# Designing a minibinder against a DUF304 domain-containing protein

The surface this binder covers is largely helical, with aromatic and aliphatic side chains lying beside a short polar, charged stretch. It belongs to a DUF304 domain-containing protein from Bacteroidota.

Target sequence: MKIQYKKKRLKYYLYFGIAWMLLGVMTLLFNEQLRWNDYAYIVLGMLHIGTYIYESRNQYLSIEDGFICKNSLFKKRINLSAVTCIKSVSGNYVLKTAKREMKIDVGLIDELSLLELNKILSKLNLEPSKTIFF

Starting binder, an 89-residue minibinder: DEEIRREILKEKFQILLKEYMFIAFKLLQLRFKLRAAIRKKEEAEKEGANEEEIEKLEREIEKIRTEIEKLEKENEVILIELIKVFEEL

The predicted pose of the binder on its target:
Amino acid sequence: MKIQYKKKRLKYYLYFGIAWMLLGVMTLLFNEQLRWNDYAYIVLGMLHIGTYIYESRNQYLSIEDGFICKNSLFKKRINLSAVTCIKSVSGNYVLKTAKREMKIDVGLIDELSLLELNKILSKLNLEPSKTIFF
Amino acid sequence: DEEIRREILKEKFQILLKEYMFIAFKLLQLRFKLRAAIRKKEEAEKEGANEEEIEKLEREIEKIRTEIEKLEKENEVILIELIKVFEEL
Repeated sequence: MKIQYKKKRLKYYLYFGIAWMLLGVMTLLFNEQLRWNDYAYIVLGMLHIGTYIYESRNQYLSIEDGFICKNSLFKKRINLSAVTCIKSVSGNYVLKTAKREMKIDVGLIDELSLLELNKILSKLNLEPSKTIFF
Repeated sequence: DEEIRREILKEKFQILLKEYMFIAFKLLQLRFKLRAAIRKKEEAEKEGANEEEIEKLEREIEKIRTEIEKLEKENEVILIELIKVFEEL
């Protein structure tokens, strides 16, 4: 299952990506002389649309077969059964194992997906001192 | 606080990005006006308009070009600031 980004975040990248691309194409077509920064509009458009495509396909987290994976460019994977401690730091979750930590930015997560994530994390068999209230 | 600093920088980046887009849109509008003004001058020349009319149209064209140059310089500054803010993140 996948824990989704907020819909507003995905829409932002799509709409602003399209707007940047249109501004860039129109600028290149109607400009009398090209400046070095005129290509920046196209670059910004490609970066926004690229981010939209990557994030809409991979989403923020993947939870499969007892593993939780953070779908950043450098994917991080933790076995949920190996989690020894869950903390809340500055409104973010920190999942700890013997070897690793995974920081989850709660502010990026769609509200319905956050409820599902909290449900999954609340089912972990941890001592009350080693977890948080979900 | 590093997290507070990062949030301030992210907000600054978004403000600059929106300003960059706003000025880019205004530049596009001015480029359309420039093409229309050039076309108007070309049609007047073709119809044999006197030198005073042509000179008036040329002054309008140059006024639009000056405003475009001003805004392009502003957007170069904003782009440089965007890059600096991104590097600090």

The binder's first helix lies along target Phe16, Trp20, Leu23, Met26, Phe30, Tyr41 and Leu44. Its second helix mainly faces target Glu32, Arg35, Trp36 and Asn37. Each mutant is made from the best design so far and compared with it. All structures and binding changes here are computed predictions, unconfirmed by measurement.

## Q14K

Binder Gln14 hydrogen-bonds to target Tyr12. The prediction labels Q14K affinity-reducing. Lysine finds no lasting partner, and binder Met21 loses target Leu23, although binder Ile80 gains target Trp36. The longer, charged side chain may fit beside the tyrosine less well than the amide.

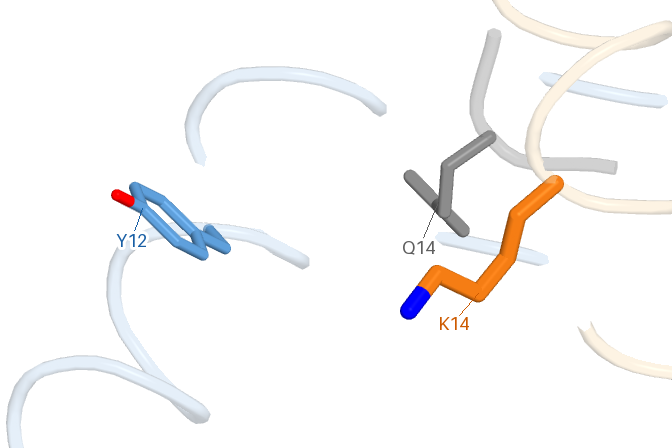
Q14K beside target Tyr12, with the old side chain gray, the new one orange and target residues blue. These views use one predicted model apiece and draw its polar contacts as dashes; the text goes by what most predictions agree on, which may be fewer bonds.

## M21V

Binder Met21 nestles among target Phe16, Ala19, Trp20 and Leu23. The predicted binding outlook for M21V is strongly negative, and the mutant cannot be placed reliably on the target. Valine is hydrophobic too, but it is short and branches next to the backbone, so it probably cannot fill the space methionine reaches.

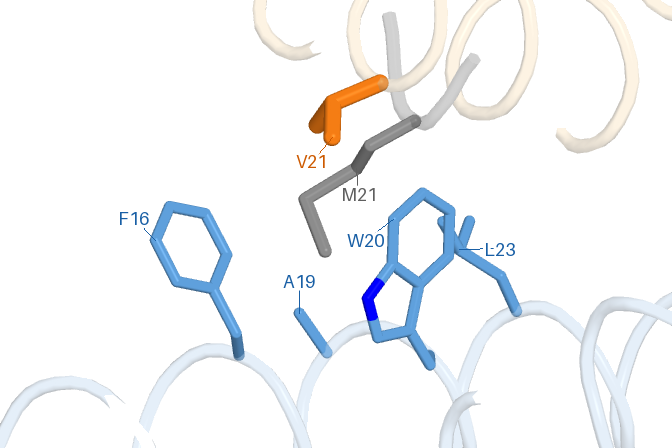
M21V with target Phe16, Ala19, Trp20 and Leu23.

## L17K

Binder Leu17 rests against target Trp20 and Leu44. If tested, L17K is expected to fall behind the best design so far. Lysine instead hydrogen-bonds to target Tyr12 and His48, and binder Ile80 again picks up target Trp36. These gains apparently do not repay the lost hydrophobic contacts.

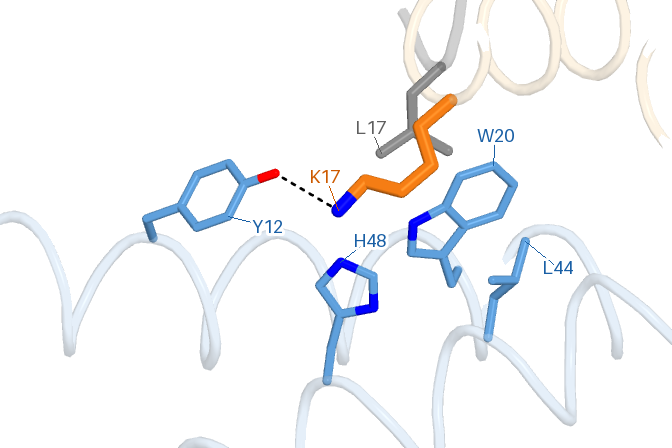
L17K with target Tyr12, Trp20, Leu44 and His48.

## F25L, R65E, E69Q and E72V

Binder Phe25 touches target Leu23. Binder Arg65 forms a salt bridge with target Glu32, and binder Glu69 and Glu72 both pair with target Arg35, though Glu72 also lies near the like-charged target Asp38. The mutant is predicted to bind much less readily, and its position is uncertain. Removing these charge pairs while shrinking a hydrophobic side chain could explain this, but no single mutation can be blamed.

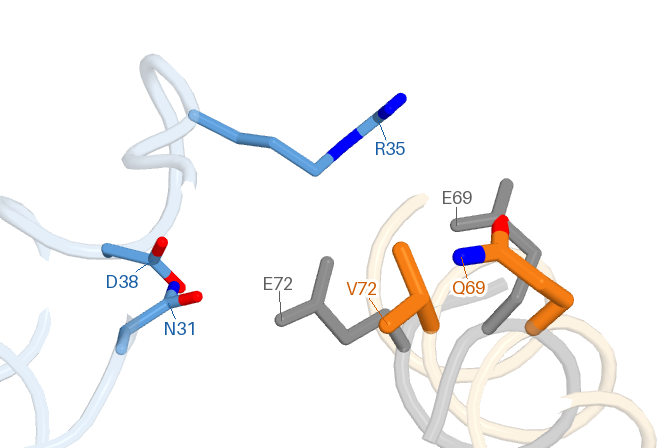
E72V and E69Q with target Asn31, Arg35 and Asp38.

## M21S, E69Q, E72N and E76D

Binder Met21 sits in the hydrophobic patch around target Trp20. Binder Glu69, Glu72 and Glu76 form salt bridges with target Arg35, and Glu76 also touches target Trp36 and Asn37. Swapping in these residues should leave a far weaker binder. No dependable complex emerges. Serine, like valine, may be too short at position 21, but the altered glutamates could also contribute.

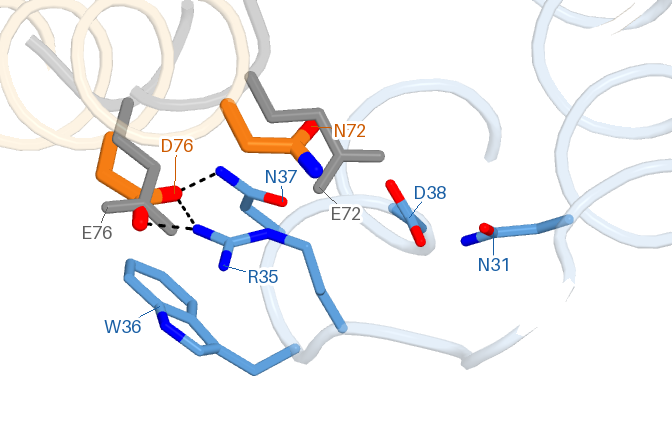
E76D and E72N with target Arg35, Trp36, Asn37 and Asp38.

## A24G

The methyl group of binder Ala24 meets target Tyr41. A24G is predicted to enhance affinity, and it is carried forward in the new best design so far. Glycine only grazes target Leu23 and Tyr41, and contact with Leu23 passes from binder Met21 to binder Leu28. Glycine usually costs helix stability, but here the missing methyl may let the helix settle more comfortably against the target.

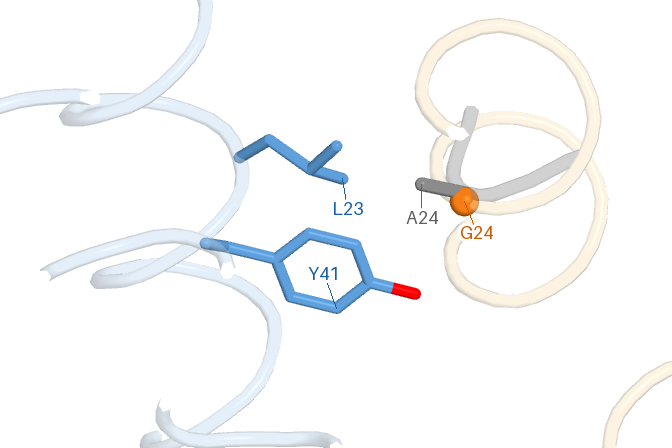
A24G with target Leu23 and Tyr41.

## R31E, E69D, E72K and E76L

Binder Arg31 hydrogen-bonds to target Asn31, and binder Glu69 pairs with target Arg35. Binder Glu72 now lies against that arginine, near target Asp38, while binder Glu76 hydrogen-bonds to target Trp36. The computed outlook for binding is very poor, with no reliable placement of the binder. Lysine beside the target's arginine may be repelled and leucine cannot keep the bond to tryptophan, but these effects are not separated.

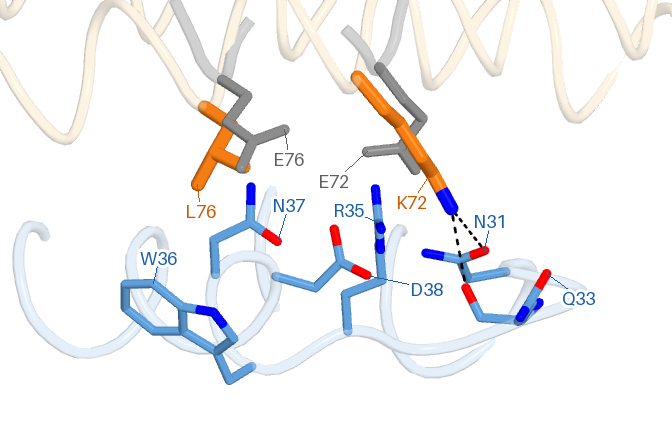
E72K and E76L with target Arg35, Trp36, Asn37 and Asp38.

## Q14V, Y20I, L28I and E72Q

Binder Tyr20 lies among target Trp20, Ala40, Tyr41 and Leu44 and hydrogen-bonds to the backbone of target Asn37. Binder Gln14 bonds to target Tyr12, binder Leu28 touches target Leu23 and Met26, and binder Glu72 adjoins target Arg35. In a test, this mutant would be expected to trail far behind the best design so far.

Binder Ile28 keeps leucine's partners, but Val14 has none and Gln72 makes only glancing contact. Binder Ile20 retains just target Trp20 and Tyr41. Losing the ring's reach is a plausible cause among several.

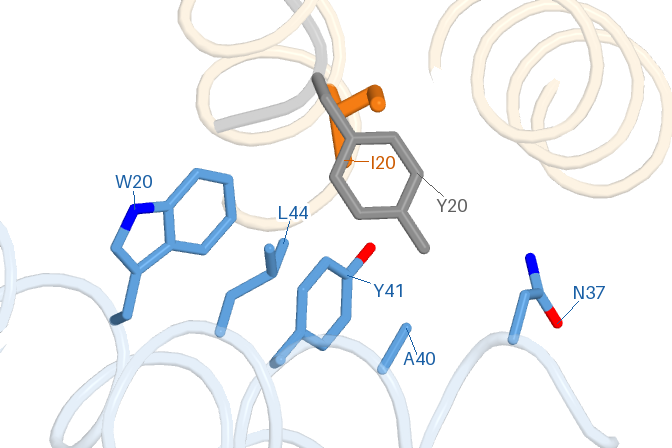
Y20I with target Trp20, Asn37, Ala40, Tyr41 and Leu44.

## E52S

Binder Glu52, on the second helix, has no stable contact with the target. With E52S, the binder is predicted to bind about as before. Serine makes no contact either, as suits a position away from the interface, and the mutation is not kept.

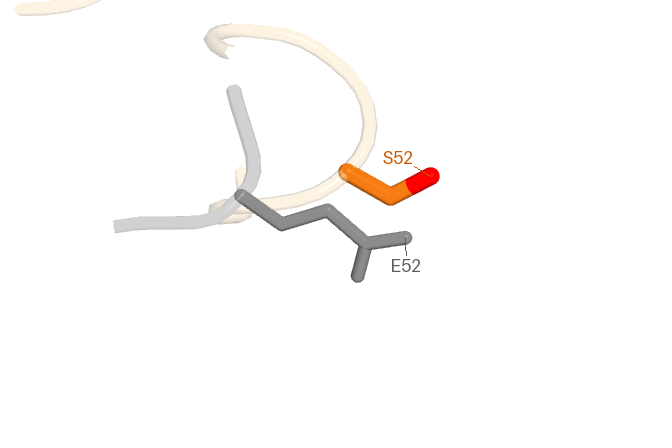
E52S, with no target residue close enough to draw.

## L17E, R31N, R35N and E72Q

Binder Leu17 touches target Trp20 and Leu44, and binder Arg31 bonds to target Asn31. Binder Arg35 leans on target Phe30 and bonds to the backbone of target Leu29, while binder Glu72 meets target Arg35. These swaps should give a roughly equal binder, according to the prediction, and they are not adopted.

Binder Glu17 hydrogen-bonds to target Tyr12, Trp20 and His48 and touches Phe16 and Trp20, while binder Gln14 loses its bond to Tyr12. Binder Asn31 keeps target Asn31 and adds a bond to the backbone of target Glu32. Binder Asn35 bonds to the backbone of target Phe30, and binder Gln72 stays against target Arg35. Position 17 can thus be polar in this combination, perhaps because glutamate, unlike lysine, still engages the tryptophan. Gains and losses may also cancel.

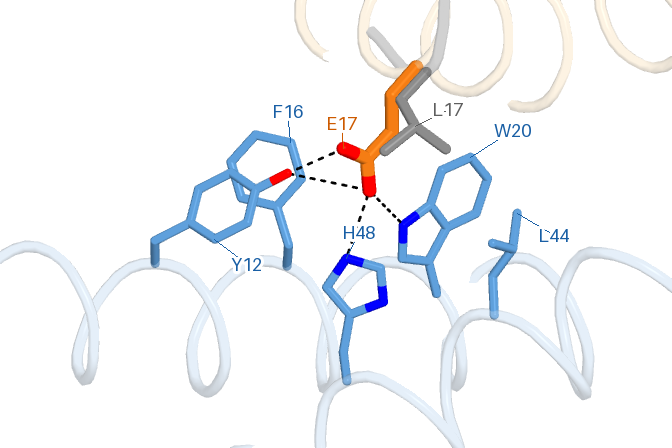
L17E with target Tyr12, Phe16, Trp20, Leu44 and His48.

## L34M

Binder Leu34 lies against target Glu32. L34M is computed to be about affinity-neutral and is set aside. Methionine holds no consistent contact. The salt bridge from binder Arg65 to target Glu32 disappears, as does the close approach of binder Glu72 to target Asp38. Either these contacts matter little, or a lost attraction offsets a lost repulsion.

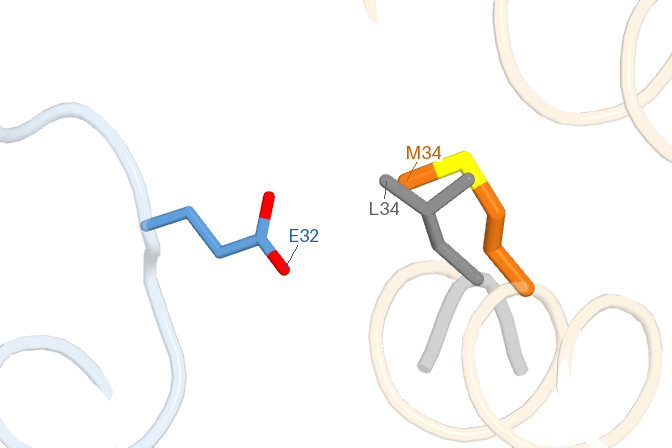
L34M beside target Glu32.

## R35N

Binder Arg35 touches target Phe30 and hydrogen-bonds to the backbone of target Leu29. For R35N alone, the predicted outlook is roughly neutral, so arginine stays. Asparagine merely brushes Phe30, suggesting that the arginine's contacts add little.

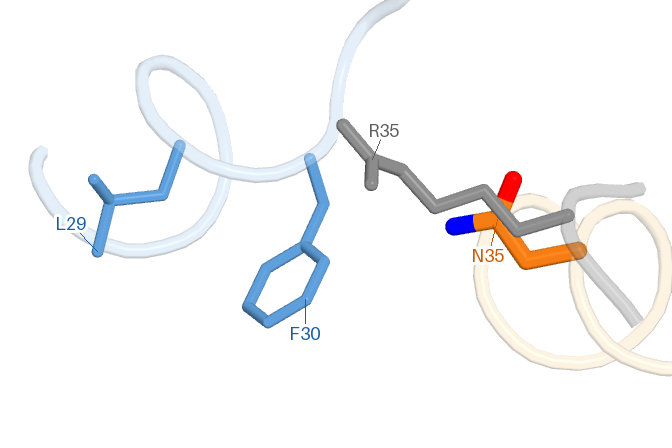
R35N with target Leu29 and Phe30.

## I38R

Binder Ile38 just reaches target Glu32. If I38R is tested, it is expected to come out about level with the best design so far, which is retained. Arginine forms a salt bridge with Glu32, while binder Leu28 loses target Leu23. A charge pair at the edge of an interface competes with water, which may be why this one brings no net gain.

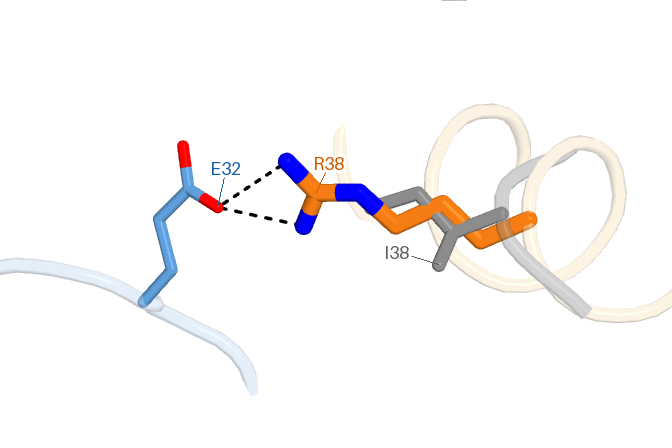
I38R beside target Glu32.

## G24M, F25I, L34Y and R35Y

Binder Gly24 skims target Leu23 and Tyr41, and binder Phe25 touches Leu23. Binder Leu34 meets target Glu32, and binder Arg35 meets target Leu29 and Phe30. The mutant is modelled as binding far less readily, with no trustworthy arrangement on the target. Methionine may crowd a spot where glycine outperforms alanine, although the other mutations could share the blame.

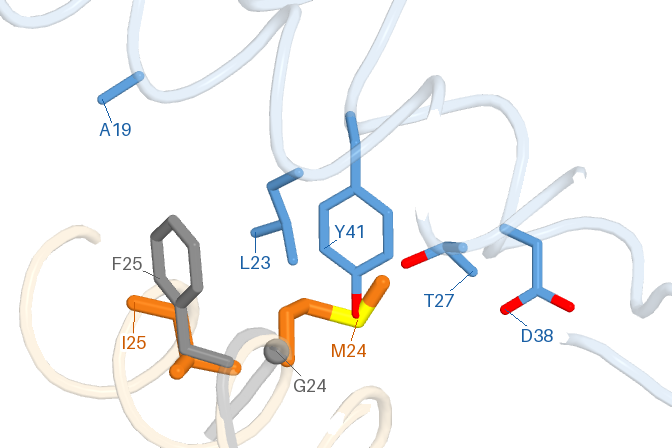
G24M and F25I laid onto the earlier design's pose, with target Ala19, Leu23, Thr27 and Tyr41.

## Y20F

Binder Tyr20 sets its ring among target Trp20, Ala40, Tyr41 and Leu44 and bonds to the backbone of target Asn37. Swapping in phenylalanine is predicted to leave an about equally good binder, and the design is unchanged. The ring keeps its neighbors and only the hydrogen bond goes, so the hydroxyl appears dispensable.

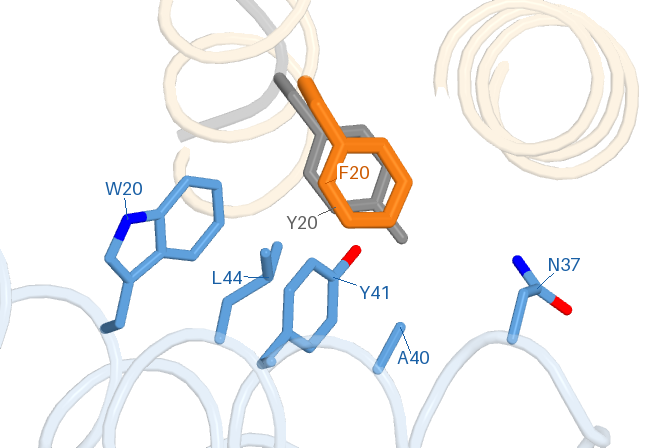
Y20F with target Trp20, Asn37, Ala40, Tyr41 and Leu44.

## L17N, Y20Q, L28T and R35I

Binder Leu17 and Tyr20 share target Trp20 and Leu44. Binder Leu28 covers target Leu23 and Met26, and binder Arg35 touches target Phe30. This set is predicted to reduce affinity sharply, and the binder has no well-defined position. Making much of the hydrophobic face polar at once probably removes too much packing.

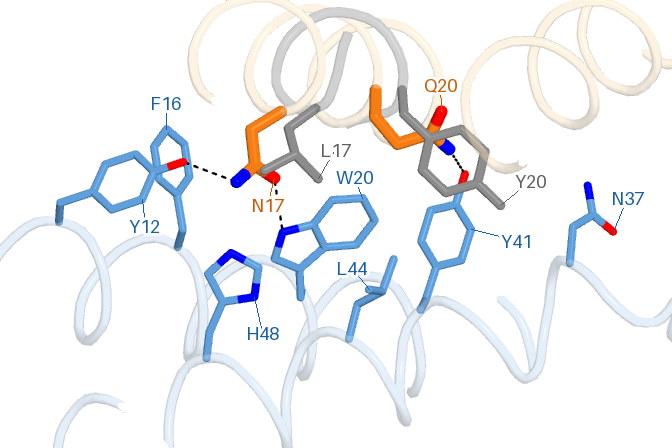
Y20Q and L17N with target Phe16, Trp20, Tyr41 and Leu44.

## Y20W

Binder Tyr20 again starts among target Trp20, Ala40, Tyr41 and Leu44, bonded to the backbone of target Asn37. The modelled binding outlook for Y20W is strongly negative. Tryptophan keeps the ring's neighbors but loses the hydrogen bond. Elsewhere, binder Leu17 loses target Leu44, binder Leu28 loses target Leu23, and binder Arg31 loses its bond to target Asn31. Since phenylalanine does without the hydroxyl, the likelier problem is bulk displacing the helix.

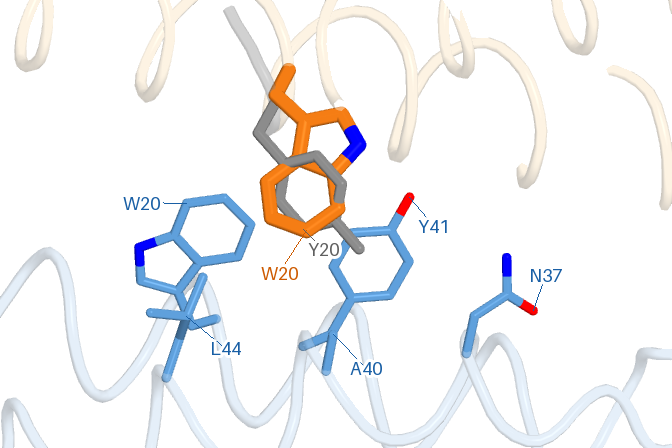
Y20W with target Trp20, Asn37, Ala40, Tyr41 and Leu44.

## L28D

Binder Leu28 sits against target Leu23 and Met26. Put to the test, L28D is expected to land far behind the best design so far. No credible complex is found. Aspartate would bring a charge into a nonpolar patch, probably giving up water without gaining a partner.

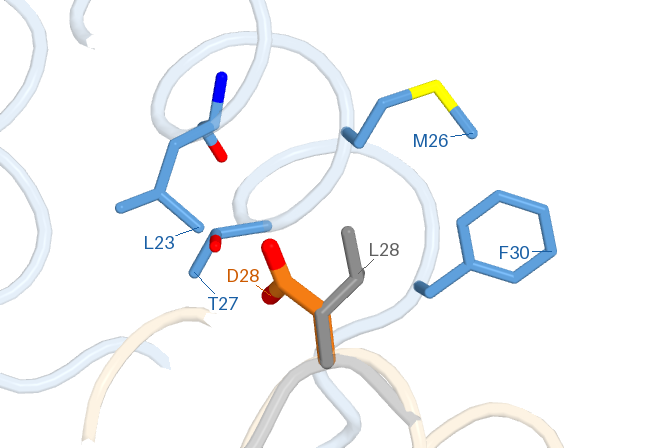
L28D laid onto the earlier design's pose, with target Leu23, Met26, Thr27 and Phe30.

## E7K, Y20F, R31N and F32M

Binder Glu7 has no lasting target contact, and binder Tyr20 occupies the site beside target Trp20 and Tyr41. Binder Arg31 bonds to target Asn31, and binder Phe32 touches target Phe30. The mutant is predicted to bind more readily, and all its mutations are carried forward.

Binder Lys7 makes no steady contact, Phe20 keeps the ring's packing, and Met32 still meets target Phe30. Binder Asn31 holds target Asn31 and adds a bond to the backbone of target Glu32, while binder Glu72 gains one to target Asn37. The new bonds may help, but Y20F alone is neutral, as is an earlier combination containing R31N, so the gain cannot be assigned to one mutation.

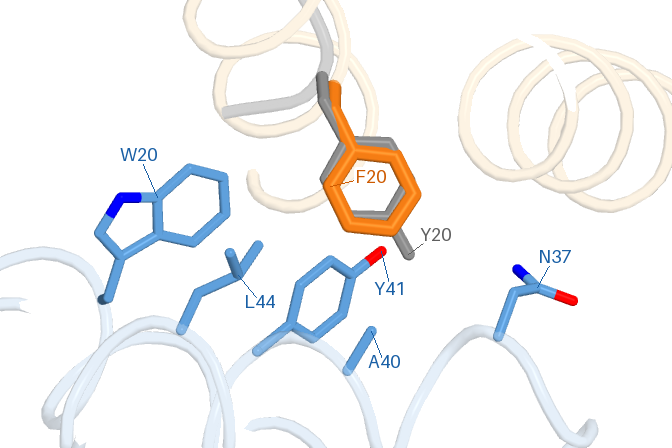
Y20F with target Trp20, Asn37, Ala40, Tyr41 and Leu44.

## The best design overall

The best design carries E7K, Y20F, A24G, R31N and F32M. It is predicted to bind far better than the start, with a confidently modelled interface.

Final sequence: DEEIRRKILKEKFQILLKEFMFIGFKLLQLNMKLRAAIRKKEEAEKEGANEEEIEKLEREIEKIRTEIEKLEKENEVILIELIKVFEEL

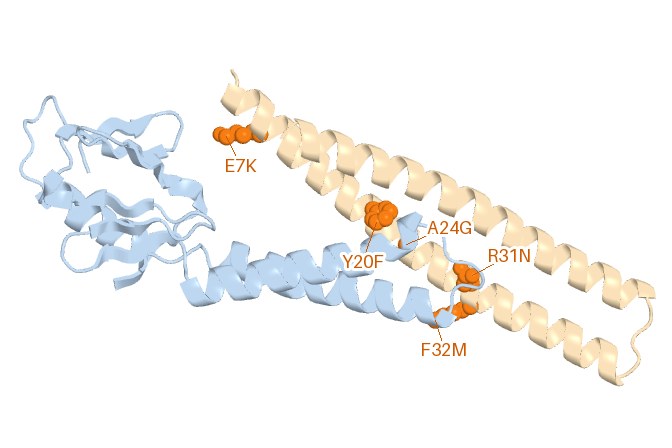
The whole final complex, with the target pale blue, the binder pale orange and side chains that differ from the start as orange spheres.

## What this target wants from a binder

The predictions favor a closely fitted hydrophobic face on the first helix. Binder position 20 suits phenylalanine or tyrosine against target Trp20, Ala40, Tyr41 and Leu44. Position 21 favors the reach of methionine, position 24 favors glycine over alanine, and position 28 suits leucine near target Met26. Leucine also serves at 17, though glutamate is tolerated in one combination.

Around this core, the preferred design has Gln14 bonded to target Tyr12, Asn31 bonded to target Asn31 and the Glu32 backbone, and Met32 against target Phe30. Its second helix keeps Glu72 and Glu76 by target Arg35, Trp36 and Asn37. Mutants changing several of that helix's glutamates fare badly, though always with other mutations present. Binder positions 34, 35, 38 and 52 each accept the single substitution tried.

The predictions argue against lysine at binder positions 14 and 17, tryptophan at 20, short side chains at 21 and aspartate at 28. They favor preserving the fit of the core over adding a salt bridge at its edge.